# Designing a minibinder for SdhE

The target is the FAD assembly factor SdhE from Hyphomicrobiales.

Target sequence: MTLHDPHETRRKRLLWRATRRGIKEMDLIVGGFAAANLAGMDSDTLDAFERLLDIPDTDLLAYATNQATIPLHLKSALLEAVLVFRPDVTR

Starting binder: PSPEEEERARRQLASDAKVLLPIASNALRRRGRGREARRLRRGYERLARMGTEPAGRALMERNMGRLRALAAQ

All structures and binding changes here are computed predictions, not measurements.

## Binder helices 1 and 3

Problem: Is predicted binding worse or better than the start with the binder replacements p.Leu20Ser, p.Ile23Val and p.Ala71Lys?

Solution: Far worse. In the starting binder, Leu20 rests on target Ala77 and Ile23 on target Phe33 and Asn37, while Ala71 has no steady contact. The mutant cannot be placed reliably on the target. Shrinking two hydrophobic side chains may be responsible, but no replacement is isolated.

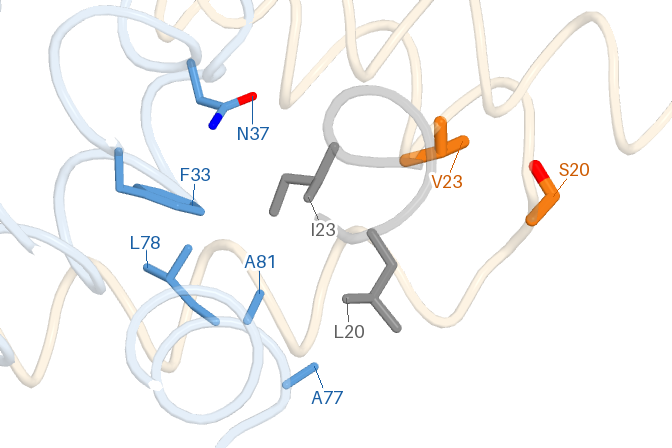
p.Leu20Ser and p.Ile23Val on the earlier pose near target Phe33, Asn37 and Ala77, with old side chains gray, new ones orange and target residues blue. Throughout, dashed lines are the polar contacts of just the one model drawn; the discussion ignores those that don't recur across predictions.

Problem: Is the mutant with p.Glu53Ile, p.Pro54Arg and p.Arg66Ile a stronger or weaker predicted binder than the start?

Solution: Stronger, and it becomes the best design so far. These helix 3 positions make no steady target contact before or after, yet binder Arg30, Met60 and Met64 now reach target Ala36, Ala77 and Glu80, respectively. An indirect effect on the helix is plausible, though the credit cannot be divided.

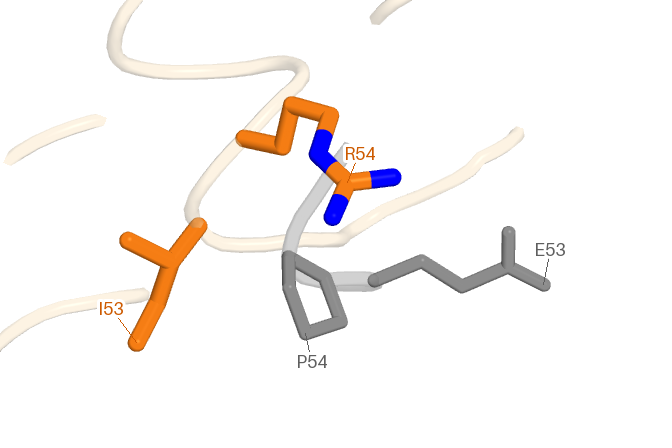
p.Glu53Ile and p.Pro54Arg, with the old binder laid onto the new pose.

Problem: Should I prioritize p.Ile23Thr with p.Met60His when choosing binders to make?

Solution: No; predicted binding falls sharply. Binder Ile23 sits against target Phe33, Asn37 and Ala81, and Met60 against target Ala77. Both replacements add polarity to largely nonpolar contacts, which may explain why no dependable binding arrangement emerges.

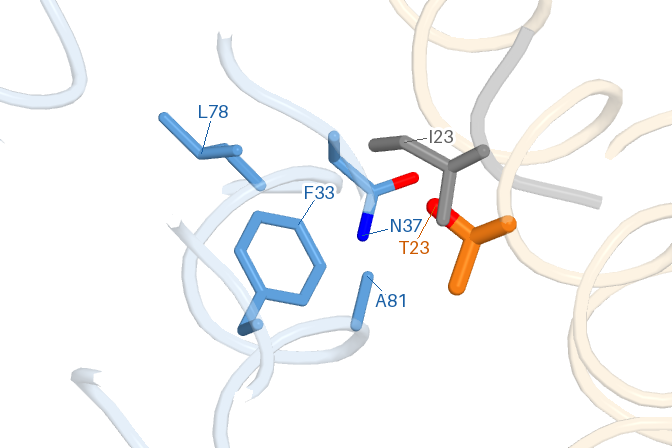
p.Ile23Thr beside target Phe33, Asn37, Leu78 and Ala81.

## Binder helices 2 and 3

Problem: Is the p.Gly43Ile mutant predicted to bind more strongly than the best design so far?

Solution: Yes, it appears to, and the replacement is kept. Neither residue at this helix 2 position steadily touches the target, but binder Met64 gains contact with target Val84. Glycine favors helices poorly, so isoleucine may steady the fold.

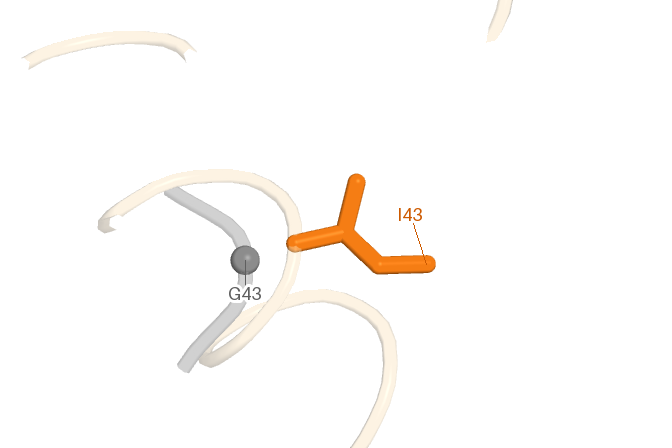
p.Gly43Ile, with no target residue close enough to draw.

Problem: Would one expect p.Gly56Leu with p.Met60Lys to bind less well than the best design so far?

Solution: No; better binding is expected, and both are carried forward. In binder helix 3, Met60 only grazes target Ala77, while Lys60 and both residues at 56 lack steady contacts. Binder Ala71 takes over from Met64 against target Val84. Removing another helical glycine may help, but that replacement is not tested alone.

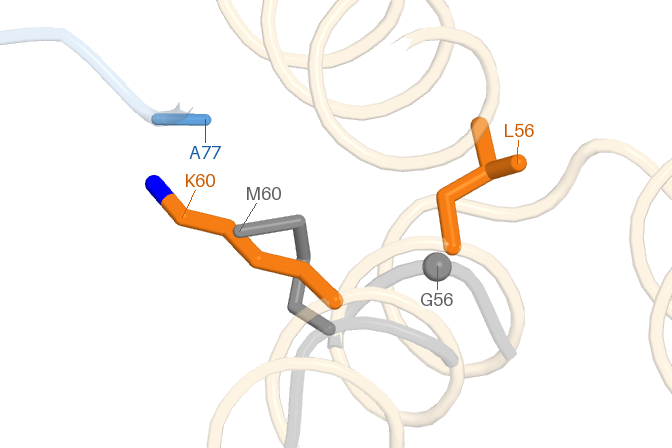
p.Met60Lys and p.Gly56Leu, shown with target Ala77.

## Around target Ala77, Ala81 and Val84

Problem: Is predicted binding worse or better with p.Asp16Phe and p.Ala71Tyr?

Solution: Much worse. Binder Asp16 in helix 1 lies against target Ala77, and Ala71 against target Val84. With aromatic rings at both positions, the binder finds no convincing placement, perhaps because one or both are too bulky.

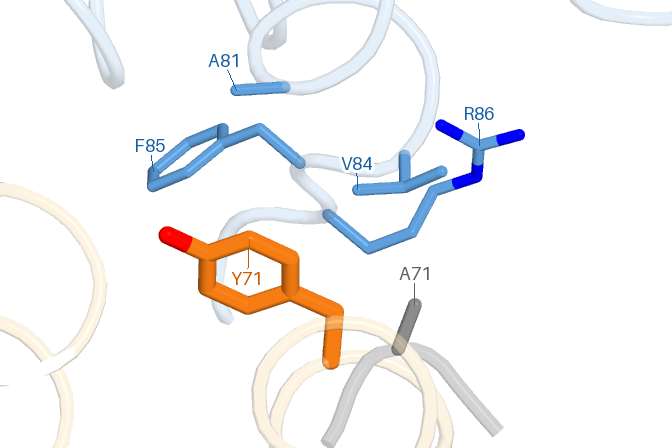
p.Ala71Tyr near target Ala81, Val84, Phe85 and Arg86.

Problem: Is the mutant with p.Ile23Trp and p.Ala71Gln a stronger or weaker predicted binder than the best design so far?

Solution: Far weaker. Binder Ile23 fits among target Phe33, Asn37 and Ala81, and Ala71 meets target Val84. Larger side chains could disturb either fit, but the mutant's position is too uncertain to say.

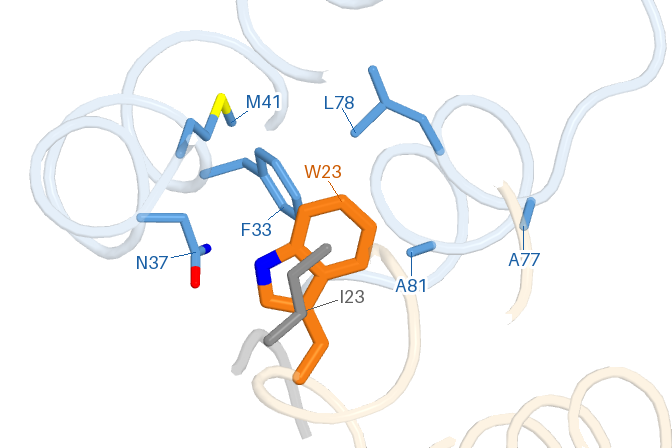
p.Ile23Trp among target Phe33, Asn37, Met41, Leu78 and Ala81.

Problem: Should I prioritize p.Asp16Trp?

Solution: No; predicted binding drops steeply. Binder Trp16 keeps aspartate's contact with target Ala77 and adds target Ser76, so the contacts alone do not explain the loss. This spot may suit a small polar side chain better than a large ring.

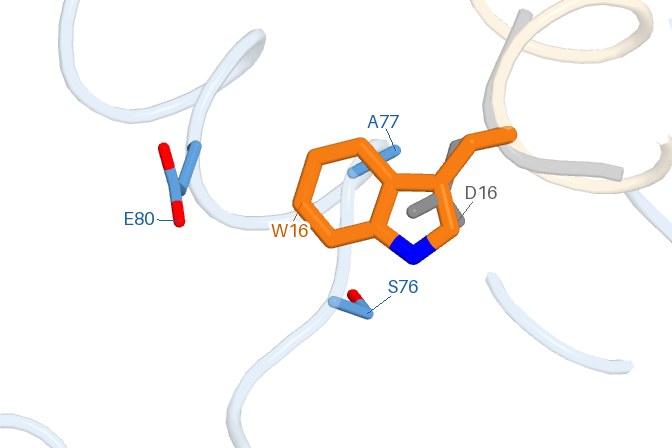
p.Asp16Trp beside target Ser76, Ala77 and Glu80.

## The far ends of binder helices 1 and 3

Problem: Is the mutant with p.Pro22His, p.Arg30Met and p.Ala72Tyr predicted to bind more strongly?

Solution: No, it appears to bind more weakly. Binder Pro22 only brushes target Asn37 and Gly40, whereas His22 rests on Gly40 and hydrogen bonds to the target backbone at Asn37 and Ala39. Binder Met30 keeps the contact with target Ala36, and position 72 still has no steady partner. Binder Val19 loses target Leu78, which may outweigh the new bonds.

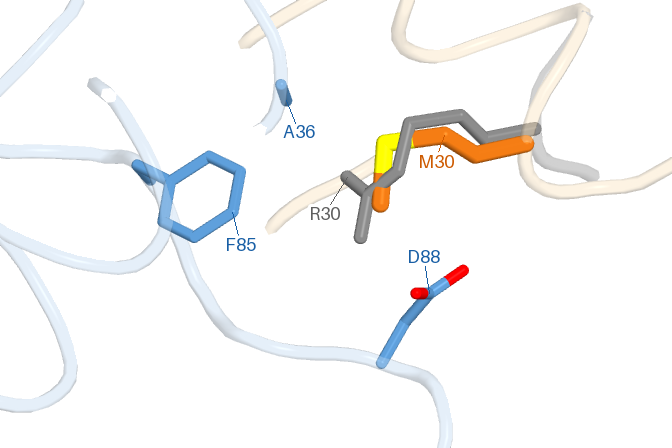
p.Arg30Met near target Ala36, Phe85 and Asp88.

Problem: Would one expect p.Gln73Phe to bind less well than the best design so far?

Solution: Yes, weaker binding is expected. The binder's last residue lies in a loop and has no steady target contact in either form, so the contacts offer no explanation.

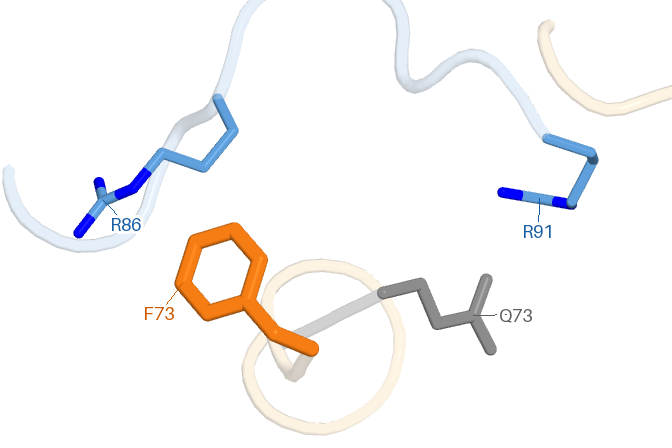
p.Gln73Phe with target Arg86 and Arg91.

Problem: Is predicted binding worse or better with p.Arg30Ala?

Solution: Neither; it is about unchanged, and the replacement is not kept. Binder Arg30 leans on target Ala36, and alanine gives up that contact. It evidently contributes little.

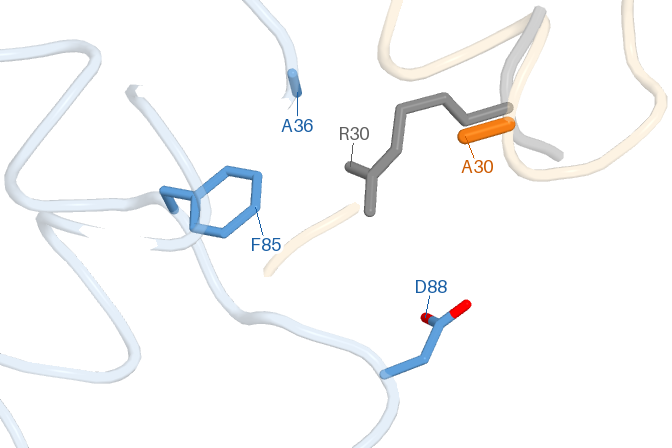
p.Arg30Ala near target Ala36, Phe85 and Asp88.

Problem: Is the mutant with p.Arg31Ser, p.Ala72Ile and p.Gln73Arg a stronger or weaker predicted binder than the best design so far?

Solution: Weaker. None of these binder positions steadily touches the target before or after, leaving the decline unexplained.

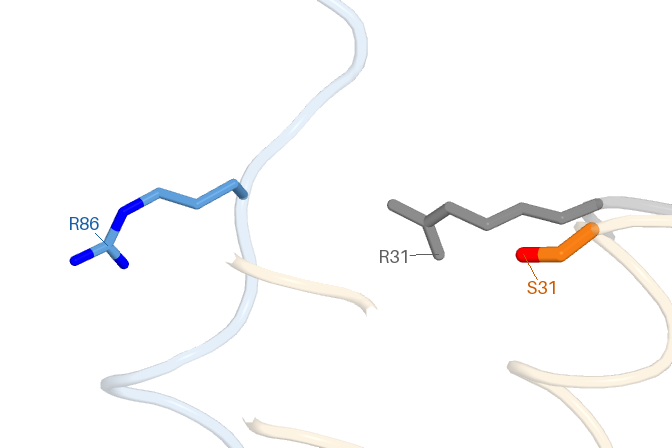
p.Arg31Ser with target Arg86.

## Along binder helix 1 and across to helix 3

Problem: Should I prioritize p.Asp16Phe, p.Asn26Asp and p.Met64Gln together?

Solution: No; predicted binding falls heavily. Binder Asp16 contacts target Ala77, Met64 contacts target Glu80, and Asn26 hydrogen bonds to target Asn37 and the backbone of Ala36. The mutant has no trustworthy placement. A ring at 16 again accompanies a large loss, though all three replacements could contribute.

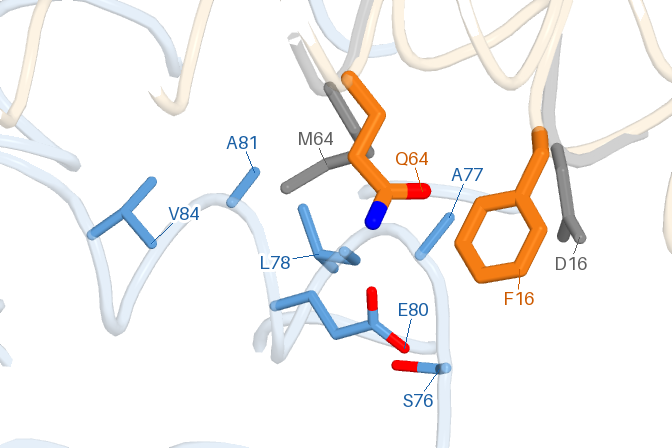
p.Asp16Phe and p.Met64Gln on the earlier pose, near target Ala77, Glu80 and Val84.

Problem: Is the mutant with p.Ile23Ala and p.Asn26Tyr predicted to bind more strongly?

Solution: No, it appears far weaker and has no reliable bound position. Alanine probably leaves a gap where binder Ile23 meets target Phe33, Asn37 and Ala81. Tyrosine is unlikely to reproduce the hydrogen bonds from binder Asn26 to target Ala36 and Asn37.

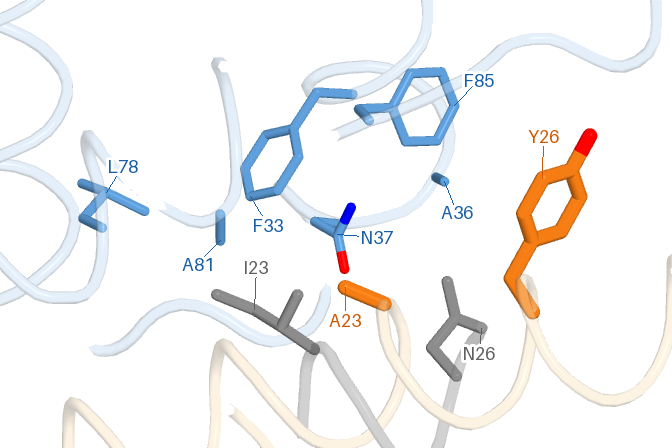
p.Ile23Ala and p.Asn26Tyr near target Phe33, Ala36, Asn37 and Ala81.

Problem: Would one expect p.Ala9Glu to bind less well than the best design so far?

Solution: No, comparable binding is expected, and Ala9 stays. This helix 1 position has no steady target contact either way. Elsewhere, binder Lys60 replaces Arg68 in a salt bridge with target Glu80, and binder Met64 and Arg68 replace Ala71 against target Val84. These exchanges seem to balance.

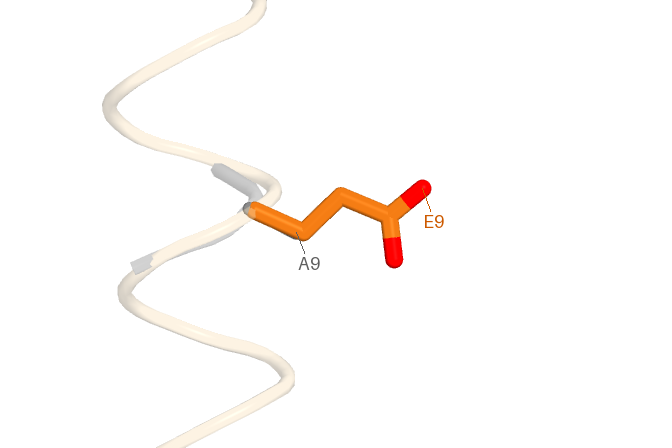
p.Ala9Glu, with no target residue close enough to draw.

Problem: Is predicted binding worse or better with p.Ile23Met?

Solution: Much worse. Binder Met23 retains target Phe33 and Asn37 but trades Ala81 for Leu78, while binder Met64 picks up target Val84. Both side chains at 23 are hydrophobic, so this lone replacement suggests that isoleucine's particular size and branched shape matter.

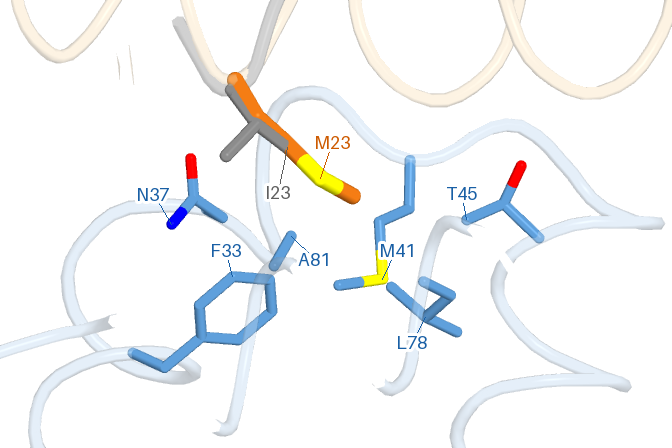
p.Ile23Met among target Phe33, Asn37, Leu78 and Ala81.

Problem: Is the mutant with p.Leu20Met, p.Leu67Ser and p.Gln73Phe a stronger or weaker predicted binder than the best design so far?

Solution: Far weaker, with no credible placement. Binder Leu20 and Leu67 cover target Ala77 and Ala81, respectively, and Gln73 has no steady partner. Phenylalanine at 73 is already unfavorable alone, and disturbing the leucines' hydrophobic contacts may deepen the loss.

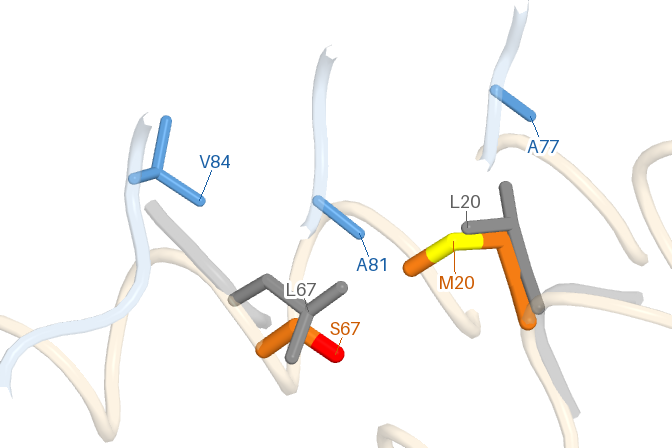
p.Leu20Met and p.Leu67Ser near target Ala77, Ala81 and Val84.

Problem: Should I prioritize p.Lys18Ala, p.Arg30Gln and p.Ala71Arg together?

Solution: No; predicted binding falls. Binder Ala18 loses lysine's salt bridge with target Asp42. Binder Gln30 trades firmer contact with target Ala36 for glancing ones with Ala36, Phe85 and Asp88. Binder Arg71 keeps target Val84 but also meets the like-charged target Arg86. Since Arg30 seems dispensable, the lost bridge and charge repulsion are likelier causes.

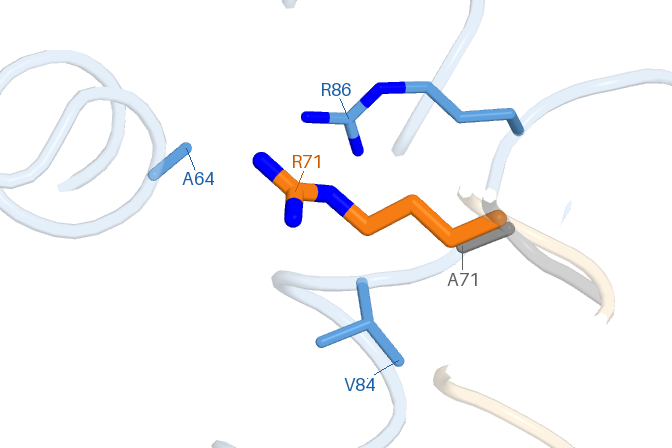
p.Ala71Arg near target Ala64, Val84 and Arg86.

Problem: Is the p.Asn26Asp mutant predicted to bind more strongly?

Solution: No, it appears weaker. Binder Asp26 loses both hydrogen bonds, to target Asn37 and the Ala36 backbone, and binder Leu67 slips off target Ala81. Aspartate matches asparagine in size but lacks its hydrogen-donating amide, a likely reason for the loss.

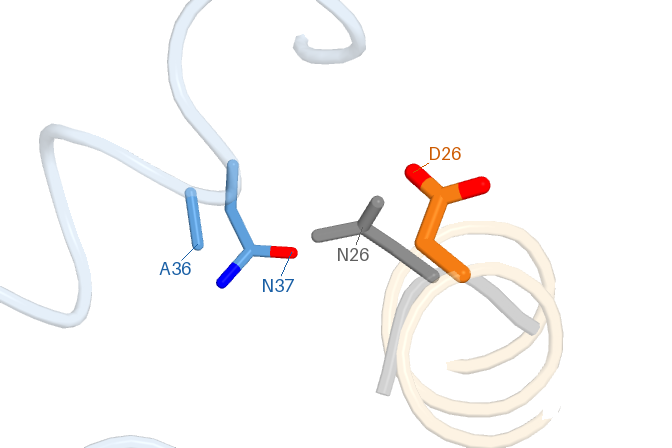
p.Asn26Asp beside target Ala36 and Asn37.

## What SdhE wants from a binder

The best design overall carries p.Gly43Ile, p.Glu53Ile, p.Pro54Arg, p.Gly56Leu, p.Met60Lys and p.Arg66Ile. It is predicted to bind far better than the start, with a confidently modelled interface.

Final binder: PSPEEEERARRQLASDAKVLLPIASNALRRRGRGREARRLRRIYERLARMGTIRALRALKERNMGILRALAAQ

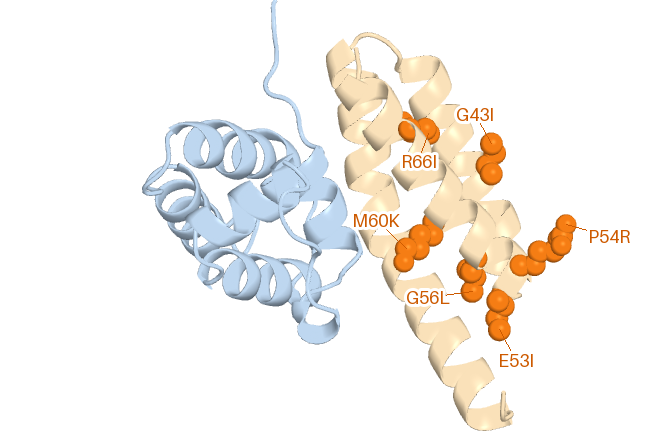
The final complex, with the target pale blue, the binder pale orange and side chains that differ from the start as orange spheres.

The predictions favor preserving binder helix 1. Position 23 wants isoleucine against target Phe33, Asn37 and Ala81, and position 26 wants asparagine's amide for target Ala36 and Asn37. Position 16, beside target Ala77, does better with aspartate than with a large ring. Binder Arg30 is dispensable.

Other contacts are less firmly established, since they are changed only in combination or not at all. Binder Val19, Leu20, Leu67 and Ala71 offer nonpolar side chains to target Leu78, Ala77, Ala81 and Val84, respectively. Binder Met64 rests on target Glu80, while binder Lys18 and Arg68 form salt bridges with target Asp42 and Glu80.

The predicted gains come from positions in helices 2 and 3 that end up without steady target contact, possibly by supporting the fold. The predictions favor exploring there while avoiding a reshaped side chain at 23, aspartate at 26, aromatic residues at 16 or 73 and, more tentatively, bulk or positive charge at 71.